# Fitting a minibinder to a charged surface on a bacterial Sel1 repeat protein

Carboxylates on a protein surface are comfortably hydrated, so a binder that covers them must repay the water it displaces. This site on a bacterial Sel1 repeat family protein posed that problem, mixing acidic and basic side chains with a tryptophan and a short loop. All structures and binding outcomes here were computed, and none was measured experimentally.

Target sequence: MSDHNEALKSALELERSGDWDAAHKIVQGIESPESYGIHAYLHRKEGDEANAQYWYRRAGNAMPTCSLETEWSELRARLASES

Starting minibinder: GYSEEDQELFLAWIRAARRALAERIRAGEASPEQRRLFEEAQRLKRRYRAEGLEGFTEGEREALFERVEAAMDERSRRELLRKRRRFRRSLANR

This is the structural model for those sequences.
């Protein structure tokens, strides 16, 4: 679980730098609530609400009402506190 | 048929188009045409999932590239052009 932390940090940084596809590949390979949350965020950013909802449910989270920028920051902060 | 790479590159183009349009919608800056195009891109992604590249003729794909890319801002258009060129290169390498 926590040993995927660096890969998930990398996924978030890749997405911020514009490489959505690389971020998506990372989360596809990791089974954890943190990974599912990032995966949901990626599909929310893509505008694929149905797919995003699927991954939020798997993460155990409600669909966020905050901005994507805020969600990114919360996801990133969660990885720092989970290490 | 089409390789896994051909399929992935076409899907990456669809996803990039959807991201660009979704961003404009979230910003409240999408034209009515861009809103319609976003809904069309949703239907295209569903069709792609059901039928793959085989579900699209070459003419259909070319018309989609032209119409969608023309509706984008310059930065998004450049990203889409790069992905389309990778896709065409993948097809030509067969």
């Amino acid at each position: 679980m926590s040993d995927h932390n660096e890969a998930l940090k990398s996924a978030l940084e890749l997405e911020r730098s514009g490489d959505w596809d690389a971020a998506h590949k990372i989360v596809q390979g990791i089974e954890s609530p943190e990974s599912y949350g990032i995966h949901a965020y990626l599909h929310r950013k893509e505008g694929d609400e149905a797919n995003a909802q699927y991954w939020y449910r798997r993460a155990g989270n409600a669909m966020p009402t905050c901005s994507l920028e805020t969600e990114w920051s919360e996801l990133r902060a969660r990885l720092a506190s989970e290490s | 048929g089409y390789s896994e790479e051909d399929q992935e590159l076409f899907l990456a183009w669809i996803r990039a188009a959807r991201r660009a349009l979704a961003e404009r919608i979230r910003a409240g800056e999408a034209s009515p045409e861009q809103r319609r195009l976003f809904e069309e891109a949703q239907r295209l992604k569903r069709r792609y999932r059901a039928e793959g590249l085989e579900g699209f003729t070459e003419g259909e794909r070319e018309a989609l590239f032209e119409r969608v890319e023309a509706a984008m801002d310059e930065r998004s258009r450049r990203e889409l052009l790069r992905k389309r060129r990778r896709f065409r290169r993948s097809l030509a390498n067969r």

Each mutant made one replacement in the incumbent, the best design so far, and was compared with it. Replacements always refer to the binder.

## 1. A22Q

A22Q sharply lowered predicted affinity. In helix 1, the alanine had just grazed target K45, E46 and G47, and with glutamine no reliable complex emerged. The longer side chain probably lacked room so near the target.

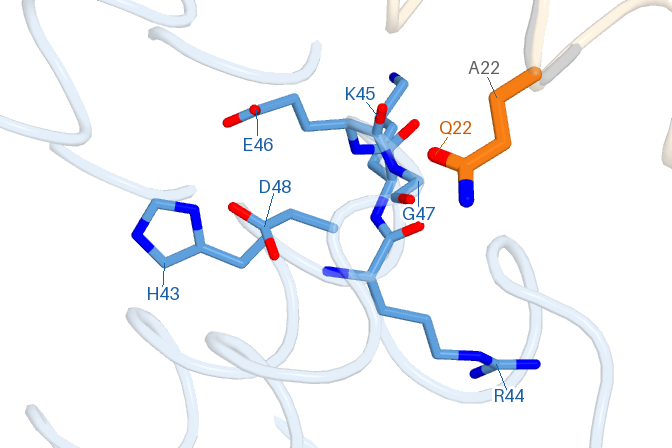
A22Q overlaid on the earlier pose near target residues H43 to D48, with the old side chain gray, the new one orange and the target blue. In every panel, a dashed line is a polar contact in that particular model; the description keeps to bonds found in a majority of the models.

## 2. F38H

With F38H, the design was less likely to bind, by the model. The helix 2 phenylalanine had rested against target G47, whereas the histidine mutant could not be placed with confidence. Imidazole is smaller and more polar than a phenyl ring, but the contacts did not establish a cause.

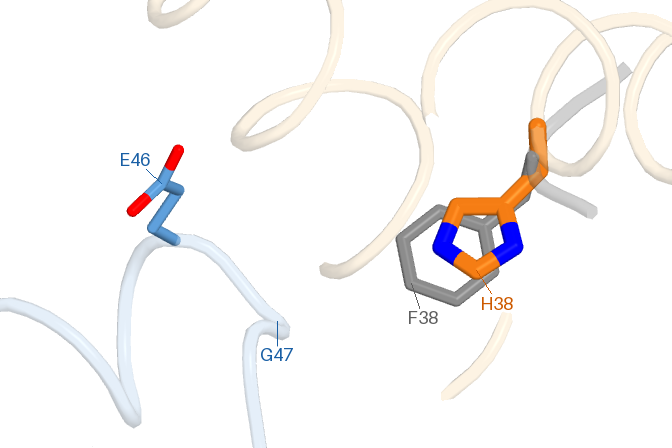
F38H beside target E46 and G47.

## 3. R19K

Predicted affinity was much lower for R19K. This helix 1 arginine had lain against target W20 and E46, and lysine left the binding mode uncertain. Since both are positive, arginine's broad, flat guanidinium group may have mattered.

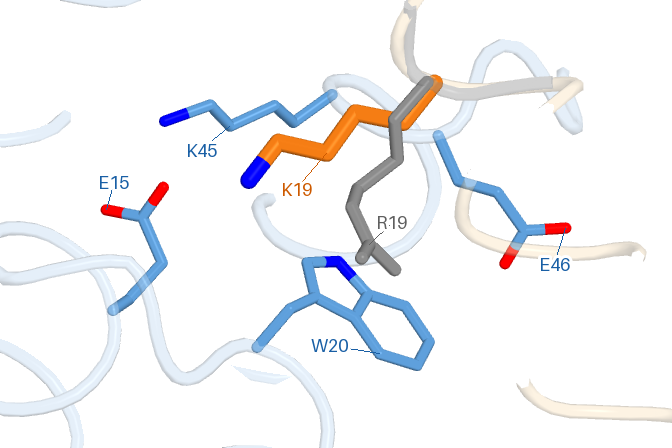
R19K on the earlier pose, with target E15, W20, K45 and E46.

## 4. R15K

R15K made binding far less likely, by the model. One helical turn from position 19, this arginine had also packed against target W20 and E46, forming a salt bridge with the latter. Lysine gave no dependable pose, perhaps because its compact amine could not serve both ring and carboxylate.

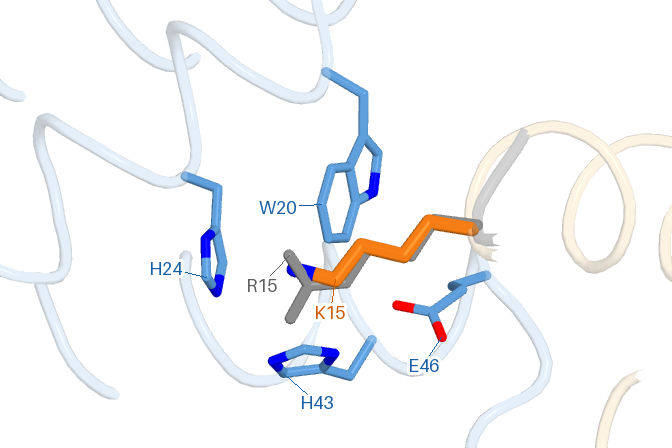
R15K on the earlier pose, with target W20, H24, H43 and E46.

## 5. R18Y

R18Y brought a large drop in predicted affinity. From helix 1, the arginine had paired with target E46 and hydrogen-bonded to the backbone of target G47. No convincing complex formed with tyrosine, whose rigid ring may have fitted poorly against the loop.

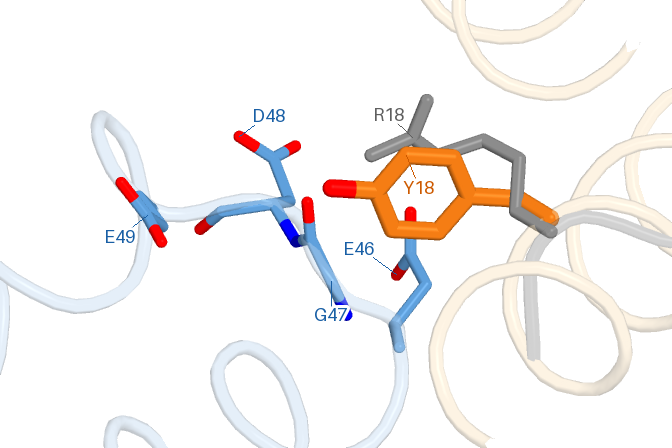
R18Y on the earlier pose, with target E46, G47, D48 and E49.

## 6. R85E

R85E raised predicted affinity and became the incumbent. Neither residue at this helix 4 position kept contact with the target, and binder R15 lost its salt bridge to target E46, so the contacts did not explain the gain. Glutamate may have eased repulsion within a helix crowded with arginines.

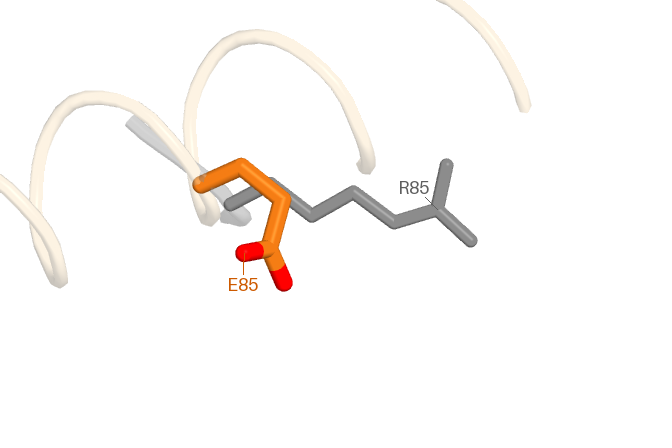
R85E, with no target residue near enough to draw.

## 7. R19Q

The R19Q mutant was much less likely to bind, by the model. Arginine's packing against target W20 and E46 gave way to an unresolved pose. Like lysine, glutamine lacks the guanidinium group, and its neutral amide also has a shorter reach.

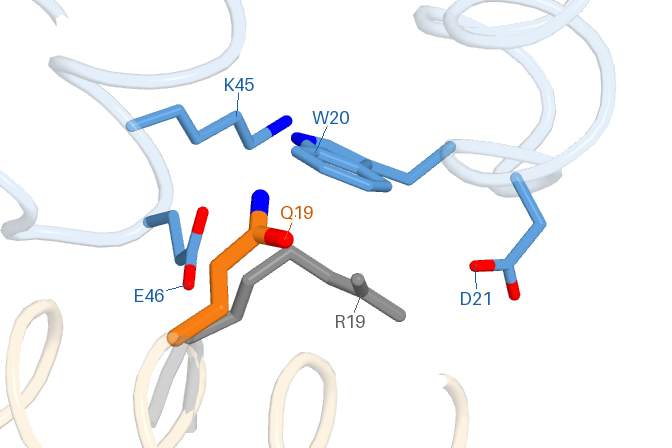
R19Q on the earlier pose, with target W20, D21, K45 and E46.

## 8. Q42K

Predicted affinity rose with Q42K, which joined R85E in the incumbent. This helix 2 position had no lasting target contact before or after. However, binder R18 switched its salt bridge from target E46 to D48 and began packing against D48. The lysine may have acted indirectly, or through longer-range attraction to the acidic patch.

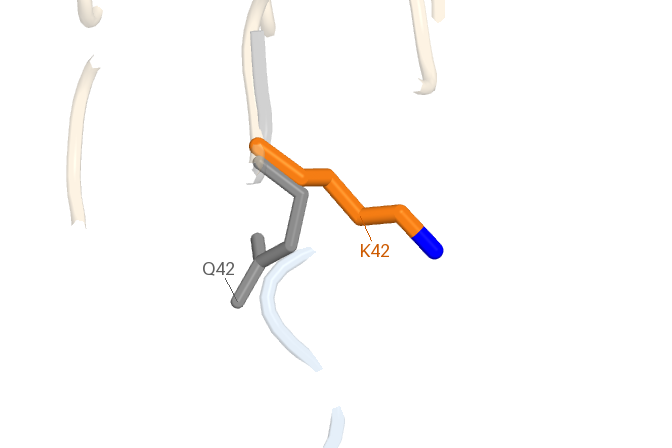
Q42K, with no target residue within drawing range.

## 9. K45Y

K45Y left predicted affinity far lower. The binder's helix 2 lysine had formed salt bridges with both target E46 and D48, and the tyrosine mutant found no trustworthy pose. A neutral phenol presumably could not stand in for a cation shared between two carboxylates.

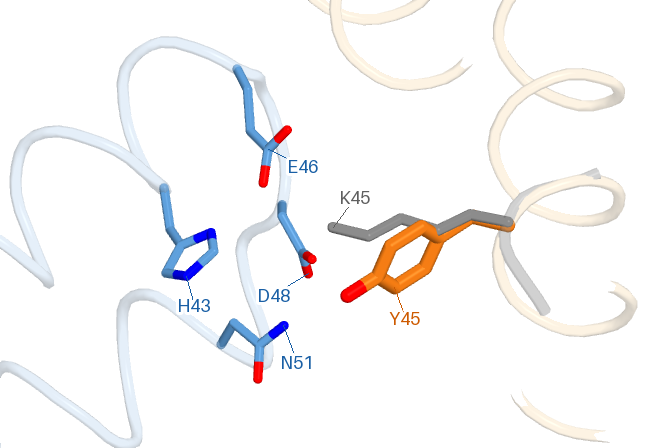
Binder K45Y among target H43, E46, D48 and N51.

## 10. K83D

By the model, K83D was far less likely to bind. The lysine had linked helix 4 to target D21 through a salt bridge. Aspartate yielded no credible complex, plausibly because it turned that attraction into repulsion.

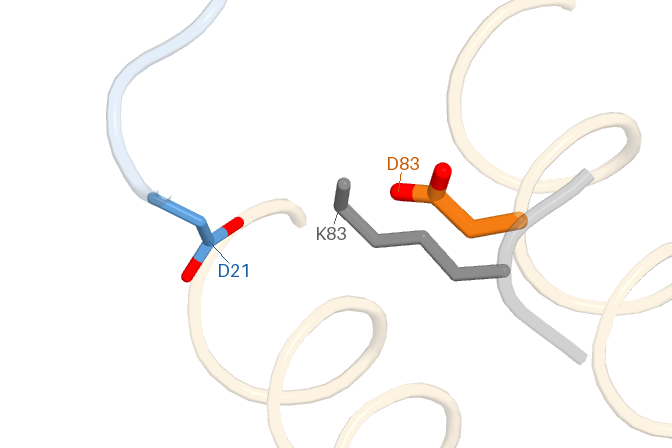
K83D and target D21.

## 11. K83R

K83R lowered predicted affinity, though less severely than K83D. Arginine preserved the salt bridge to target D21, so the contacts did not account for the decline. Positive charge seemed necessary here, with lysine perhaps offering the better geometry.

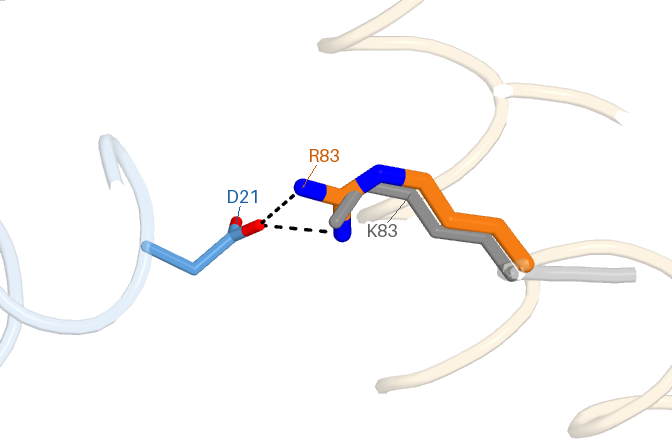
K83R and target D21.

## 12. R18Y

Repeated on the incumbent carrying R85E and Q42K, R18Y again gave much lower predicted affinity. The arginine had by then packed against target E46 and D48, with a salt bridge to D48 and a hydrogen bond to the G47 backbone. Tyrosine once more left the pose in doubt, suggesting that the ring fitted neither background.

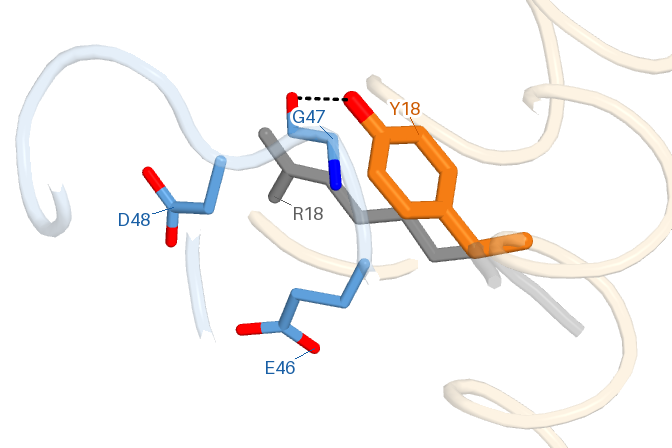
R18Y beside target E46, G47 and D48.

## 13. R49S

Binding became less likely with R49S, by the model. The helix 2 arginine had only brushed target N51, and serine made no lasting contact. Binder R15 regained its salt bridge to target E46, but binder K45 lost both of its bridges and binder R18 stopped packing on that glutamate. This peripheral arginine may have helped to position its neighbours.

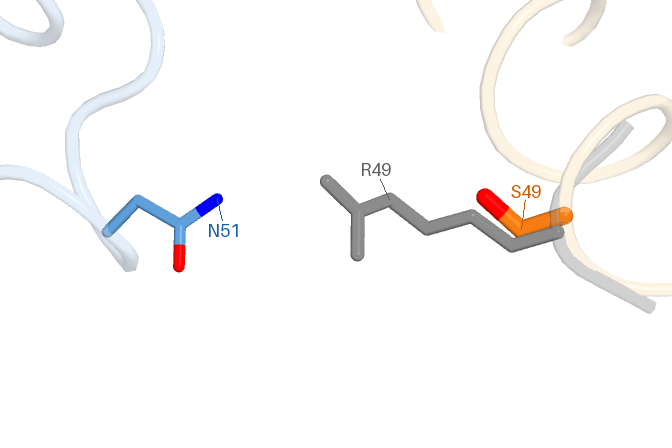
R49S near target N51.

## 14. A12Y

Predicted affinity fell steeply with A12Y. The helix 1 alanine had sat at the edge of contact with target D21, and tyrosine produced no well-defined complex. As at position 22, a light touch apparently did not mean spare room.

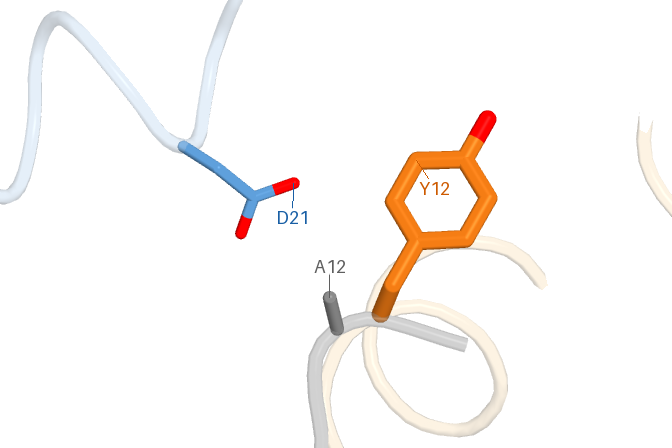
A12Y near target D21.

## 15. F38Q

F38Q left predicted affinity essentially unchanged, and the incumbent kept its phenylalanine. Glutamine gave up the contact with target G47, while binder R18 lost its packing on target E46. The phenyl ring therefore seemed dispensable, and its absence alone could not explain the earlier histidine result.

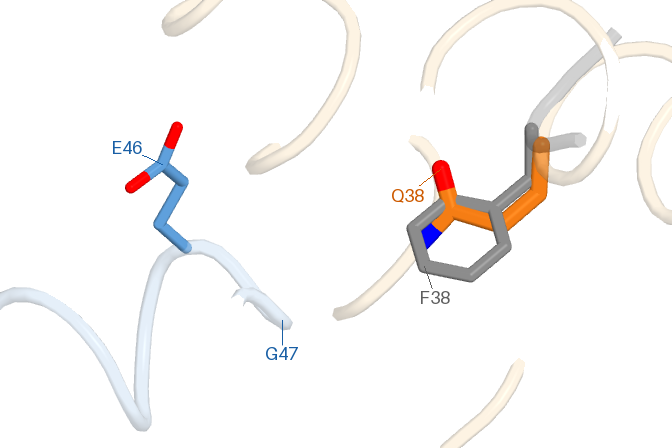
F38Q beside target E46 and G47.

## 16. R18M

R18M gave much higher predicted affinity and was carried forward. Methionine kept the packing against target E46 and D48 while giving up the D48 salt bridge and the G47 backbone hydrogen bond. Meanwhile, binder R15 recovered its bridge to target E46. Given the tyrosine results, a slender, flexible chain seemed to suit this spot, and a neutral one may have relieved crowding among the binder's cations.

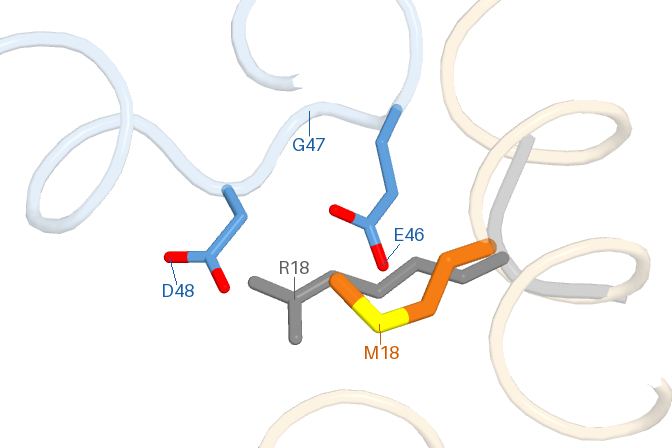
R18M beside target E46, G47 and D48.

## 17. R19E

The model rated R19E far less likely to bind. Arginine had packed against target W20 and E46, whereas glutamate could not be docked reliably. It probably combined the loss of the guanidinium group, shared with lysine and glutamine, with repulsion from target E46.

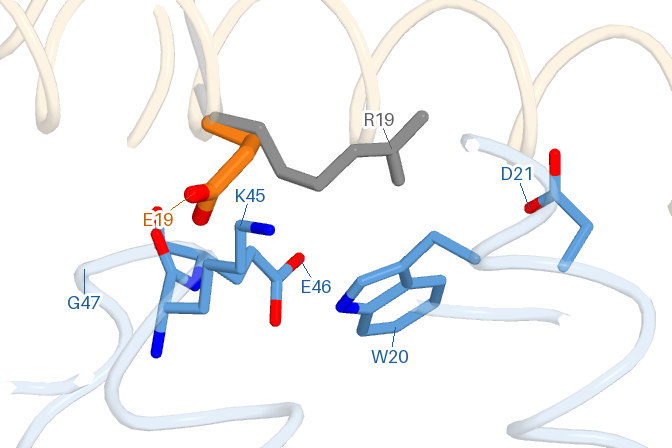
R19E on the earlier pose, with target W20, D21, K45, E46 and G47.

## The final design and what the target wanted

The best design combined R85E, Q42K and R18M. Its interface was confidently modelled, and its predicted affinity was far higher than at the start.

Final sequence: GYSEEDQELFLAWIRAAMRALAERIRAGEASPEQRRLFEEAKRLKRRYRAEGLEGFTEGEREALFERVEAAMDERSRRELLRKRERFRRSLANR

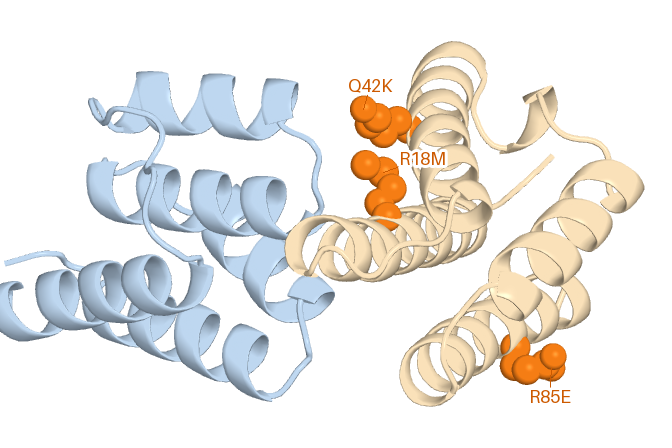
The final complex, with the target pale blue, the binder pale orange and the replaced side chains as orange spheres.

The predictions favored an interface centred on target W20, E46 and D48. Binder positions 15 and 19 called for arginine against the tryptophan and glutamate, and even lysine was a poor substitute. Lysine was preferred at binder position 45, bridging target E46 and D48, and at 83, facing target D21. At binder position 18, flexible, neutral methionine outdid both arginine and tyrosine.

Binder R26, never varied, hydrogen-bonded to the backbone of target K45 and packed against that residue and target L68. Binder position 38 accepted phenylalanine or glutamine, but fared worse with histidine. At the margins and beyond, the model preferred R49, K42 and E85 in the binder.

The predictions argued against enlarging the binder's alanines at 12 and 22, putting tyrosine at 18 or 45, and placing acids at 19 or 83. Overall, they favored specific cations for the target's carboxylates, with close neutral packing alongside them.